Designing a nanobody against a Spirosoma response regulatory domain-containing protein

Target, a response regulatory domain-containing protein from Spirosoma: MKSDNKWVALLDEDQDDFMILQQGINTWAPNLELHWFKSFTQFEQLLQTDMNLPSSIVLNGISPTGSEIDWIKRFKLDSRLAKIPIIILTEEYWEAQNQLYRAAGVFDYQPKPVSQSDLKHFIGRISDSITI

Starting nanobody (both chains are numbered sequentially): QVQLVESGGGLVQAGGSLRLSCAASGSISNVLAKGWYRQAPGKQRELVATIYKSGRLLYADSVKGRFTISRDNAKNTVYLQMNSLKPEDTAVYYCRHDIDRGGVIVDYWGQGTQVTVSS

The two are predicted to dock like this:
């Protein structure tokens, strides 16, 4: 990192999700850096280094159970990491899942964008998470 | 080095259709996204449609349902089928490729093709 730019971690195995979010960030939040991690292990290894923590985390589909709840609970138990806002990116929106994630302290739960306005909205939620 | 050449633009009446093509040549391995952008006089360039490596699509809201992006990987060509054209679609249309160059994503652009939709 050559700059003091805030950064967002994407924990997601899907390369297209990375490309889509990168396009949105380049367009509507160009001061944010997006860093892609394909597993919790890869992200946890970075957290063991002496570098800046992300300003926000986007999670999609990397939990073995198909739900990110167990990972979120572990993350919230670490006082260093507990204040970092978490956004869940989902293939299919279910209100019951939204309620579950919100009760676990997640900042937002959003379906994958399928249009430019969806993507702009999602990038806006990332920016909102960082300014709170 | 990558070269992108658009074709298929022109003058068409409102309600009509056009098909744009973008042929890619050069070092075109590892293309992560292919897309179409447009710029009307006095306006900023805007996204029209993108097709990603896995085939996932993203459209501008103003063209969704009317425009279809597709590709032919064997010909290194990406297409934009534009149906139900409106005067608001009048713009120069640019092809874009996003290519992974040793871990760095580099964007390449064509010279553009004019689309004019008369009322």

Every structure and every statement about binding here comes from computation, not from measurement.

Step 1. The binder was changed from Y to N at position 52, in CDR2. In the starting design, the first parent, Y52 lay against the target's helical residues D16, M19 and I20 and formed a hydrogen bond with Q23. The change was strongly disfavored by the calculation. The variant could not be placed reliably on the target, probably because a short, polar amide cannot cover the nonpolar surface of M19 and I20.

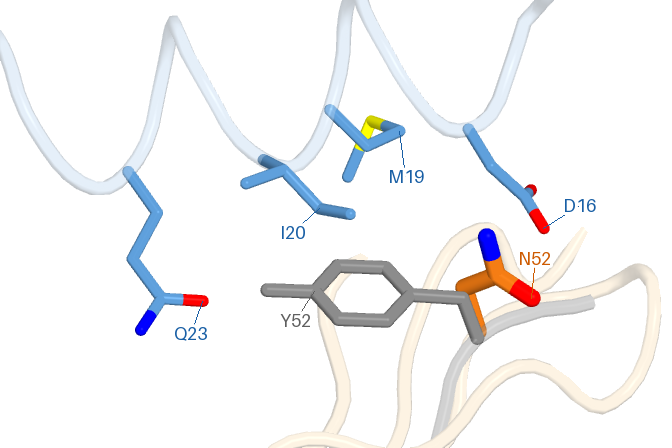
Y to N at position 52, laid onto the parent's pose near target D16, M19, I20 and Q23, with the old side chain gray, the new one orange and target residues blue. In every panel, a dashed line is a polar contact in that particular model; the text goes by what most predictions agree on, which may be fewer bonds.

Step 2. The next change was Y to M at position 52, replacing the same ring that met target D16, M19, I20 and Q23. Predicted binding was much weaker than the parent's. Again no dependable arrangement of the two proteins emerged. Methionine is hydrophobic but slender and flexible, which suggests that nonpolar character alone is insufficient here.

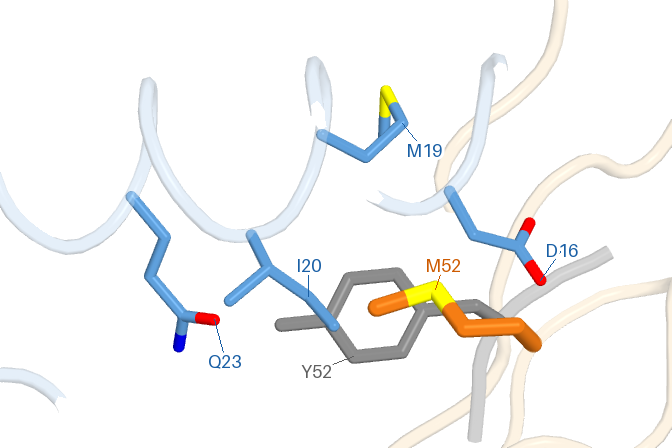
Y to M at position 52, with target D16, M19, I20 and Q23.

Step 3. Three changes came together: Y to L at position 52, K to T at position 53 and R to T at position 56. Alongside the contacts of Y52, binder K53 grazed target D16. Binder R56 formed a salt bridge with target D17, hydrogen-bonded to the P113 backbone and rested against I20 and the like-charged K112. The combination was predicted to be very damaging, and the binding geometry became uncertain. Losing the ring or removing positive charges beside acidic residues could each have contributed.

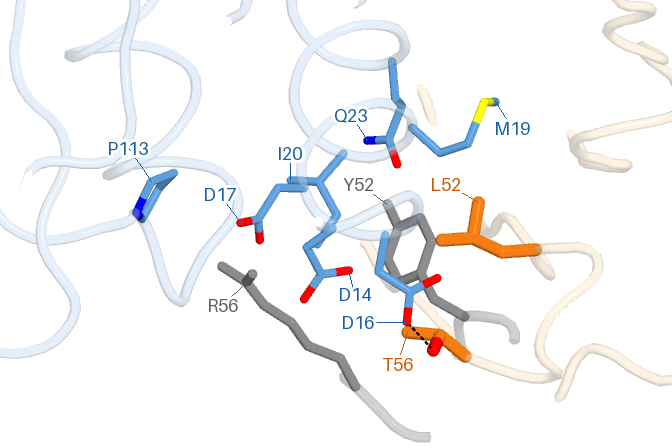
Y to L at position 52 and R to T at position 56, with target residues including D16, D17, M19, I20 and P113.

Step 4. This variant combined T to F at position 50, Y to R at position 52 and S to T at position 54. In the parent, T50 only brushed target Q23, Y52 covered D16, M19 and I20, and S54 hydrogen-bonded to D16. It scored far below the parent and had no trustworthy placement. A charged group beside M19 and I20, or crowding at position 50, might explain this, but the effects could not be separated.

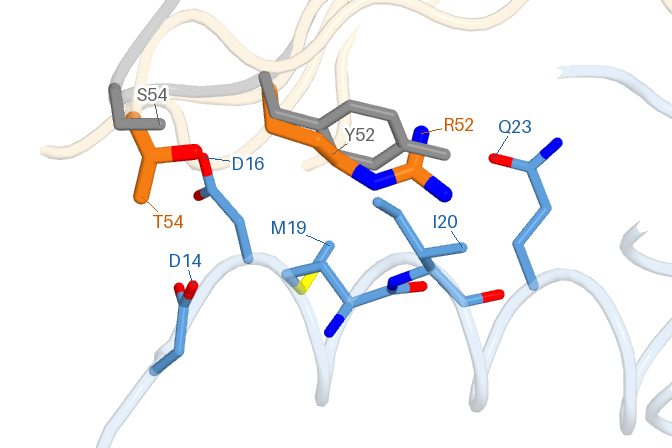
Y to R at position 52 and S to T at position 54, laid onto the parent's pose near target D14, D16, M19, I20 and Q23.

Step 5. The change was T to S at position 50, where the threonine had made only marginal contact with target Q23. This was favored by the calculation, and the variant became the parent. S50 made no persistent contact with the target, so the contacts do not explain the gain. Removing a methyl group may have given neighboring side chains more room.

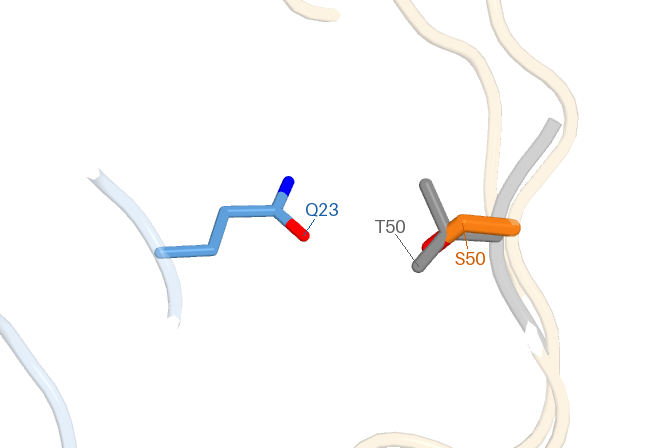
T to S at position 50, with target Q23.

Step 6. The binder was changed from Y to S at position 59, whose backbone hydrogen-bonded to the backbone of target Q116. The change was predicted to be harmless but no improvement, and the parent was kept. S59 made the same bond. A main-chain interaction can survive the loss of a large side chain, which probably explains the indifference.

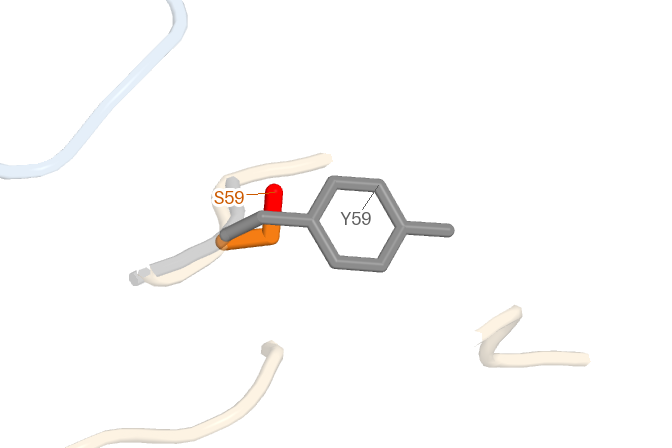
Y to S at position 59, with no target residue close enough to be drawn.

Step 7. The change was Y to W at position 52, where this parent's tyrosine sat against target D16, M19 and I20. The calculation heavily disfavored it. No convincing complex was obtained. Tryptophan is aromatic too, so the likely difficulty was the size or shape of its fused rings.

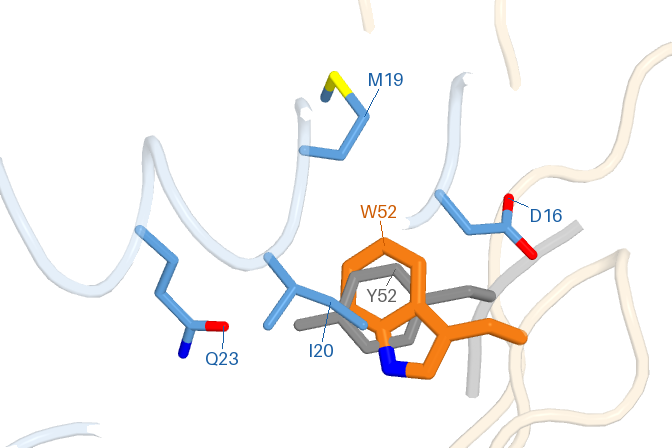
Y to W at position 52, with target D16, M19, I20 and Q23.

Step 8. The binder was changed from S to R at position 54. The serine had hydrogen-bonded to target D16 through both its side chain and its backbone. Predicted binding was stronger, and this variant, still carrying S50, became the parent. R54 kept the backbone bond, lay against D16 and formed a salt bridge with D14 in a target loop. The backbones of binder K53, G55 and R56 also gained hydrogen bonds to D16. The long, positive side chain probably suited this acidic patch and may have helped CDR2 settle around D16.

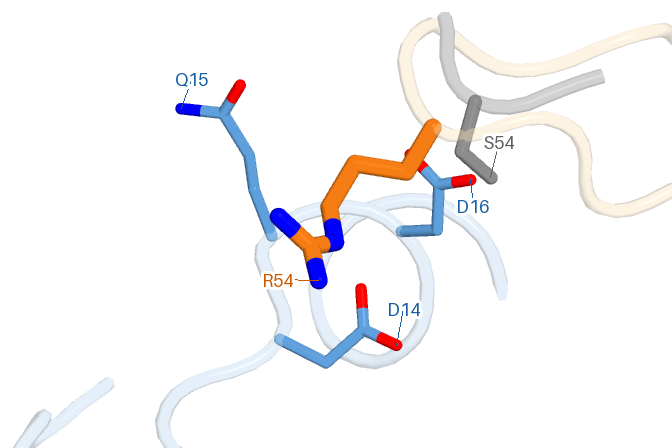
S to R at position 54, with target D14, Q15 and D16.

Step 9. The change was R to K at position 56. The arginine had paired with target D17, touched D16, I20 and K112, and hydrogen-bonded to D16 and the P113 backbone. The variant scored about level with the parent, which was retained. K56 formed salt bridges with D14, D17 and E91 and still met D16 and I20, but it lost the P113 bond and remained near the positive K112. The gains and losses may have canceled; extra salt bridges need not improve a prediction.

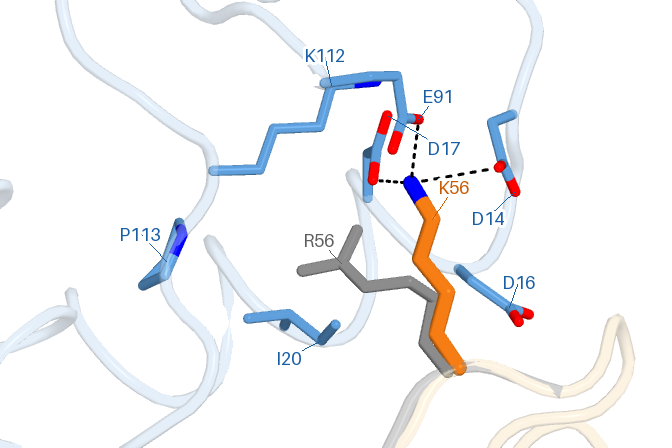
R to K at position 56, with target D14, D16, D17, I20, E91, K112 and P113.

Step 10. In CDR1, the change was L to F at position 32, where leucine had rested on target Q15 and M19. It was predicted to be very harmful. F32 touched the same residues, so the contacts alone give no explanation. The larger, rigid ring may have fitted poorly beside M19.

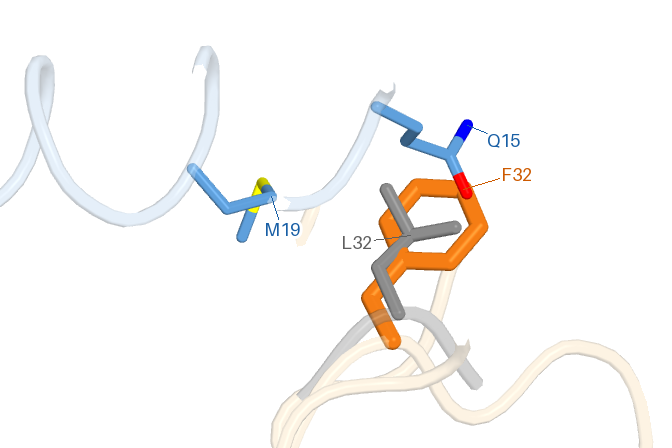
L to F at position 32, with target Q15 and M19.

Step 11. The changes were Y to S at position 52, K to R at position 53 and L to F at position 58. Y52 had met target D16, M19, I20 and Q23, the K53 backbone had bonded to D16, and L58 had lain along V114 and S115. Predicted binding was far weaker, and the variant's position on the target was unresolved. Loss of the ring at 52 would be consistent with earlier steps, leaving the effects of R53 and F58 unknown.

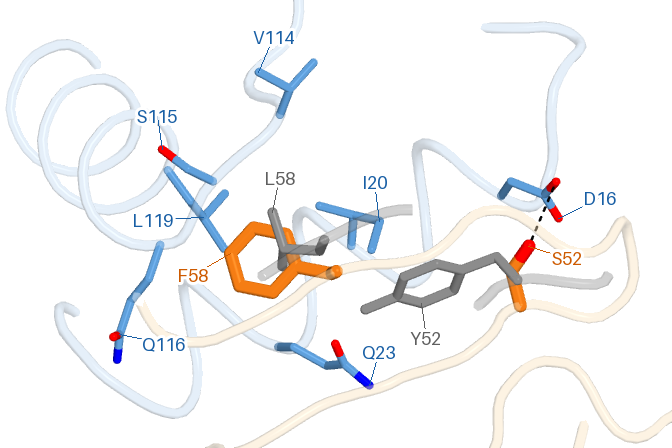
Y to S at position 52 and L to F at position 58, with target residues including D16, I20, Q23, V114 and S115.

Step 12. This step joined Y to F at position 52, R to K at position 56 and Y to S at position 59. Y52 had covered target D16, M19 and I20 and bonded to Q23. R56 had contacted D16, D17, I20, K112 and P113, and the Y59 backbone had bonded to Q116. Together the changes were predicted to be advantageous, and all three passed into the new parent. F52 kept the ring contacts without the Q23 bond, which was apparently dispensable. K56 reached D14, D17 and E91, S59 kept its backbone bond, and binder L58 gained contact with target L119. K56 and S59 had each been neutral alone, but F52 was never tested alone, so the gain could have come from it or from the combination.

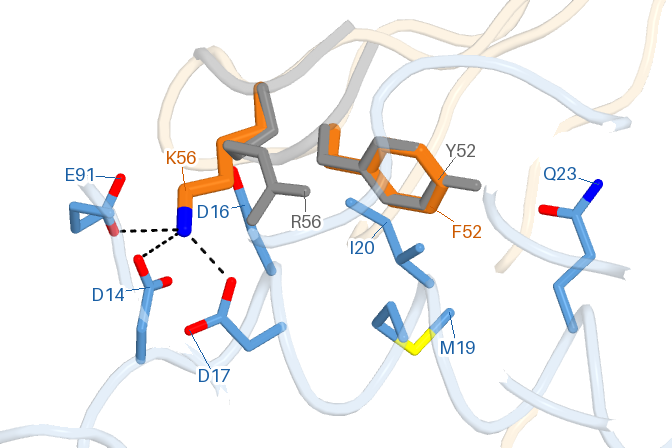
Y to F at position 52 and R to K at position 56, with target D14, D16, D17, M19, I20, Q23 and E91.

Step 13. The change was F to A at position 52, removing the ring that lay across target D16, M19 and I20. The variant fell far below the parent in the calculation. A52 touched only D16, suggesting that coverage of M19 and I20 was a major part of the ring's contribution.

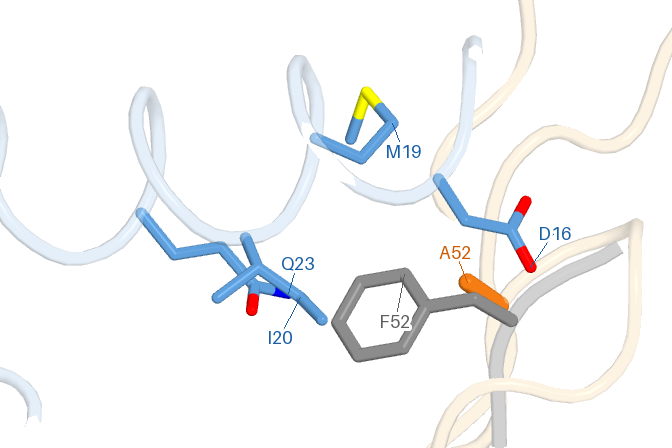
F to A at position 52, with target D16, M19, I20 and Q23.

Step 14. The changes were F to I at position 52, L to R at position 57 and S to Y at position 59. F52 had covered target D16, M19 and I20, L57 had skimmed V114, and the S59 backbone had bonded to Q116. The set was predicted to be severely damaging and yielded no reliable complex. Tyrosine had been acceptable at 59 before, so a branched side chain at 52 or a new charge at 57 was the likelier cause.

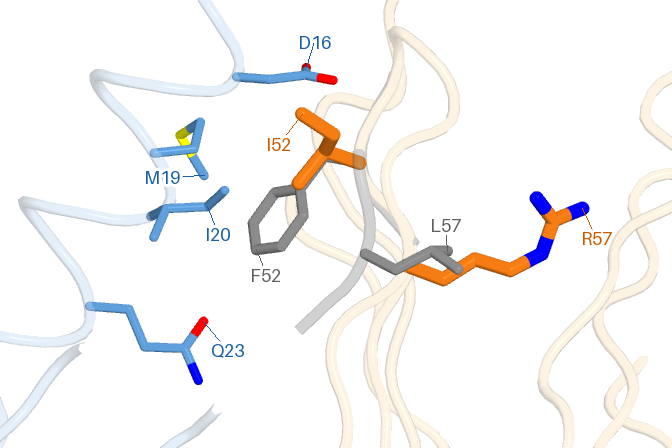
F to I at position 52 and L to R at position 57, laid onto the parent's pose near target D16, M19, I20 and Q23.

Step 15. This variant combined S to F at position 50, F to M at position 52 and L to W at position 57. S50 and L57 had only glanced off target Q23 and V114, respectively, while F52 had sat against D16, M19 and I20. It scored far below the parent, with no clear binding geometry. Methionine at 52 had already fared badly alone in an earlier parent, though the added bulk at 50 and 57 may also have mattered.

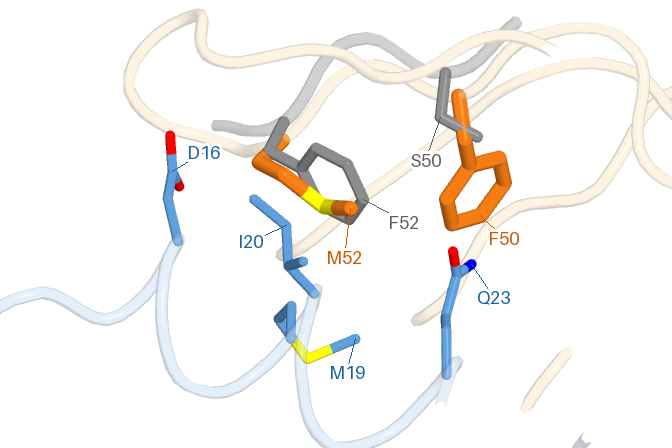
S to F at position 50 and F to M at position 52, with target D16, M19, I20 and Q23.

The best design overall came from step 12 and carried S50, F52, R54, K56 and S59. Its interface was modelled with confidence, and its predicted binding was much stronger than that of the starting nanobody.

Final sequence: QVQLVESGGGLVQAGGSLRLSCAASGSISNVLAKGWYRQAPGKQRELVASIFKRGKLLSADSVKGRFTISRDNAKNTVYLQMNSLKPEDTAVYYCRHDIDRGGVIVDYWGQGTQVTVSS

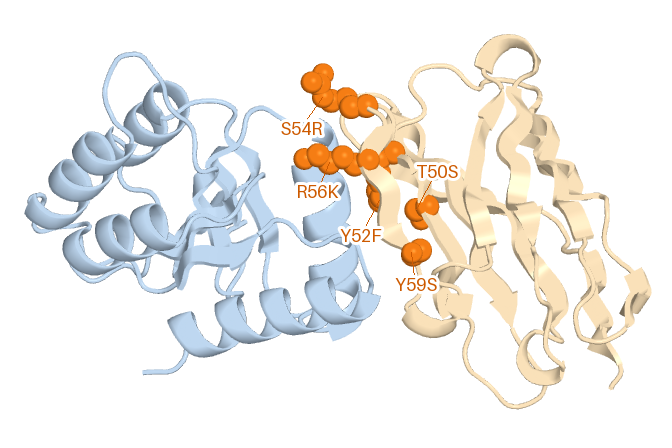
The final complex, with the target pale blue, the binder pale orange and the side chains that differ from the start as orange spheres.

Against this target, the predictions favor a single six-membered aromatic ring, F or Y, at binder position 52, lying across target D16, M19 and I20. Every other residue tried there, alone or with other changes, was strongly disfavored. They also favor positive side chains facing the acidic patch: R at binder position 54 for target D14, and K or R at 56 for D17, with lysine also reaching D14 and E91. The backbone of binder residues 53 to 56 supplies hydrogen bonds to target D16.

Around this core, the predictions favor L over F at binder position 32, beside target M19, and S over T at 50. Position 59 accepts Y or S, probably because it meets target Q116 through its backbone. Binder L58 lies along target V114, S115 and L119, L47 meets Q116, D61 bonds to S117, and D98 and I105 flank M19, although none of these was tested alone. The clearest things to avoid are removing or enlarging the ring at 52 and putting a phenylalanine at 32.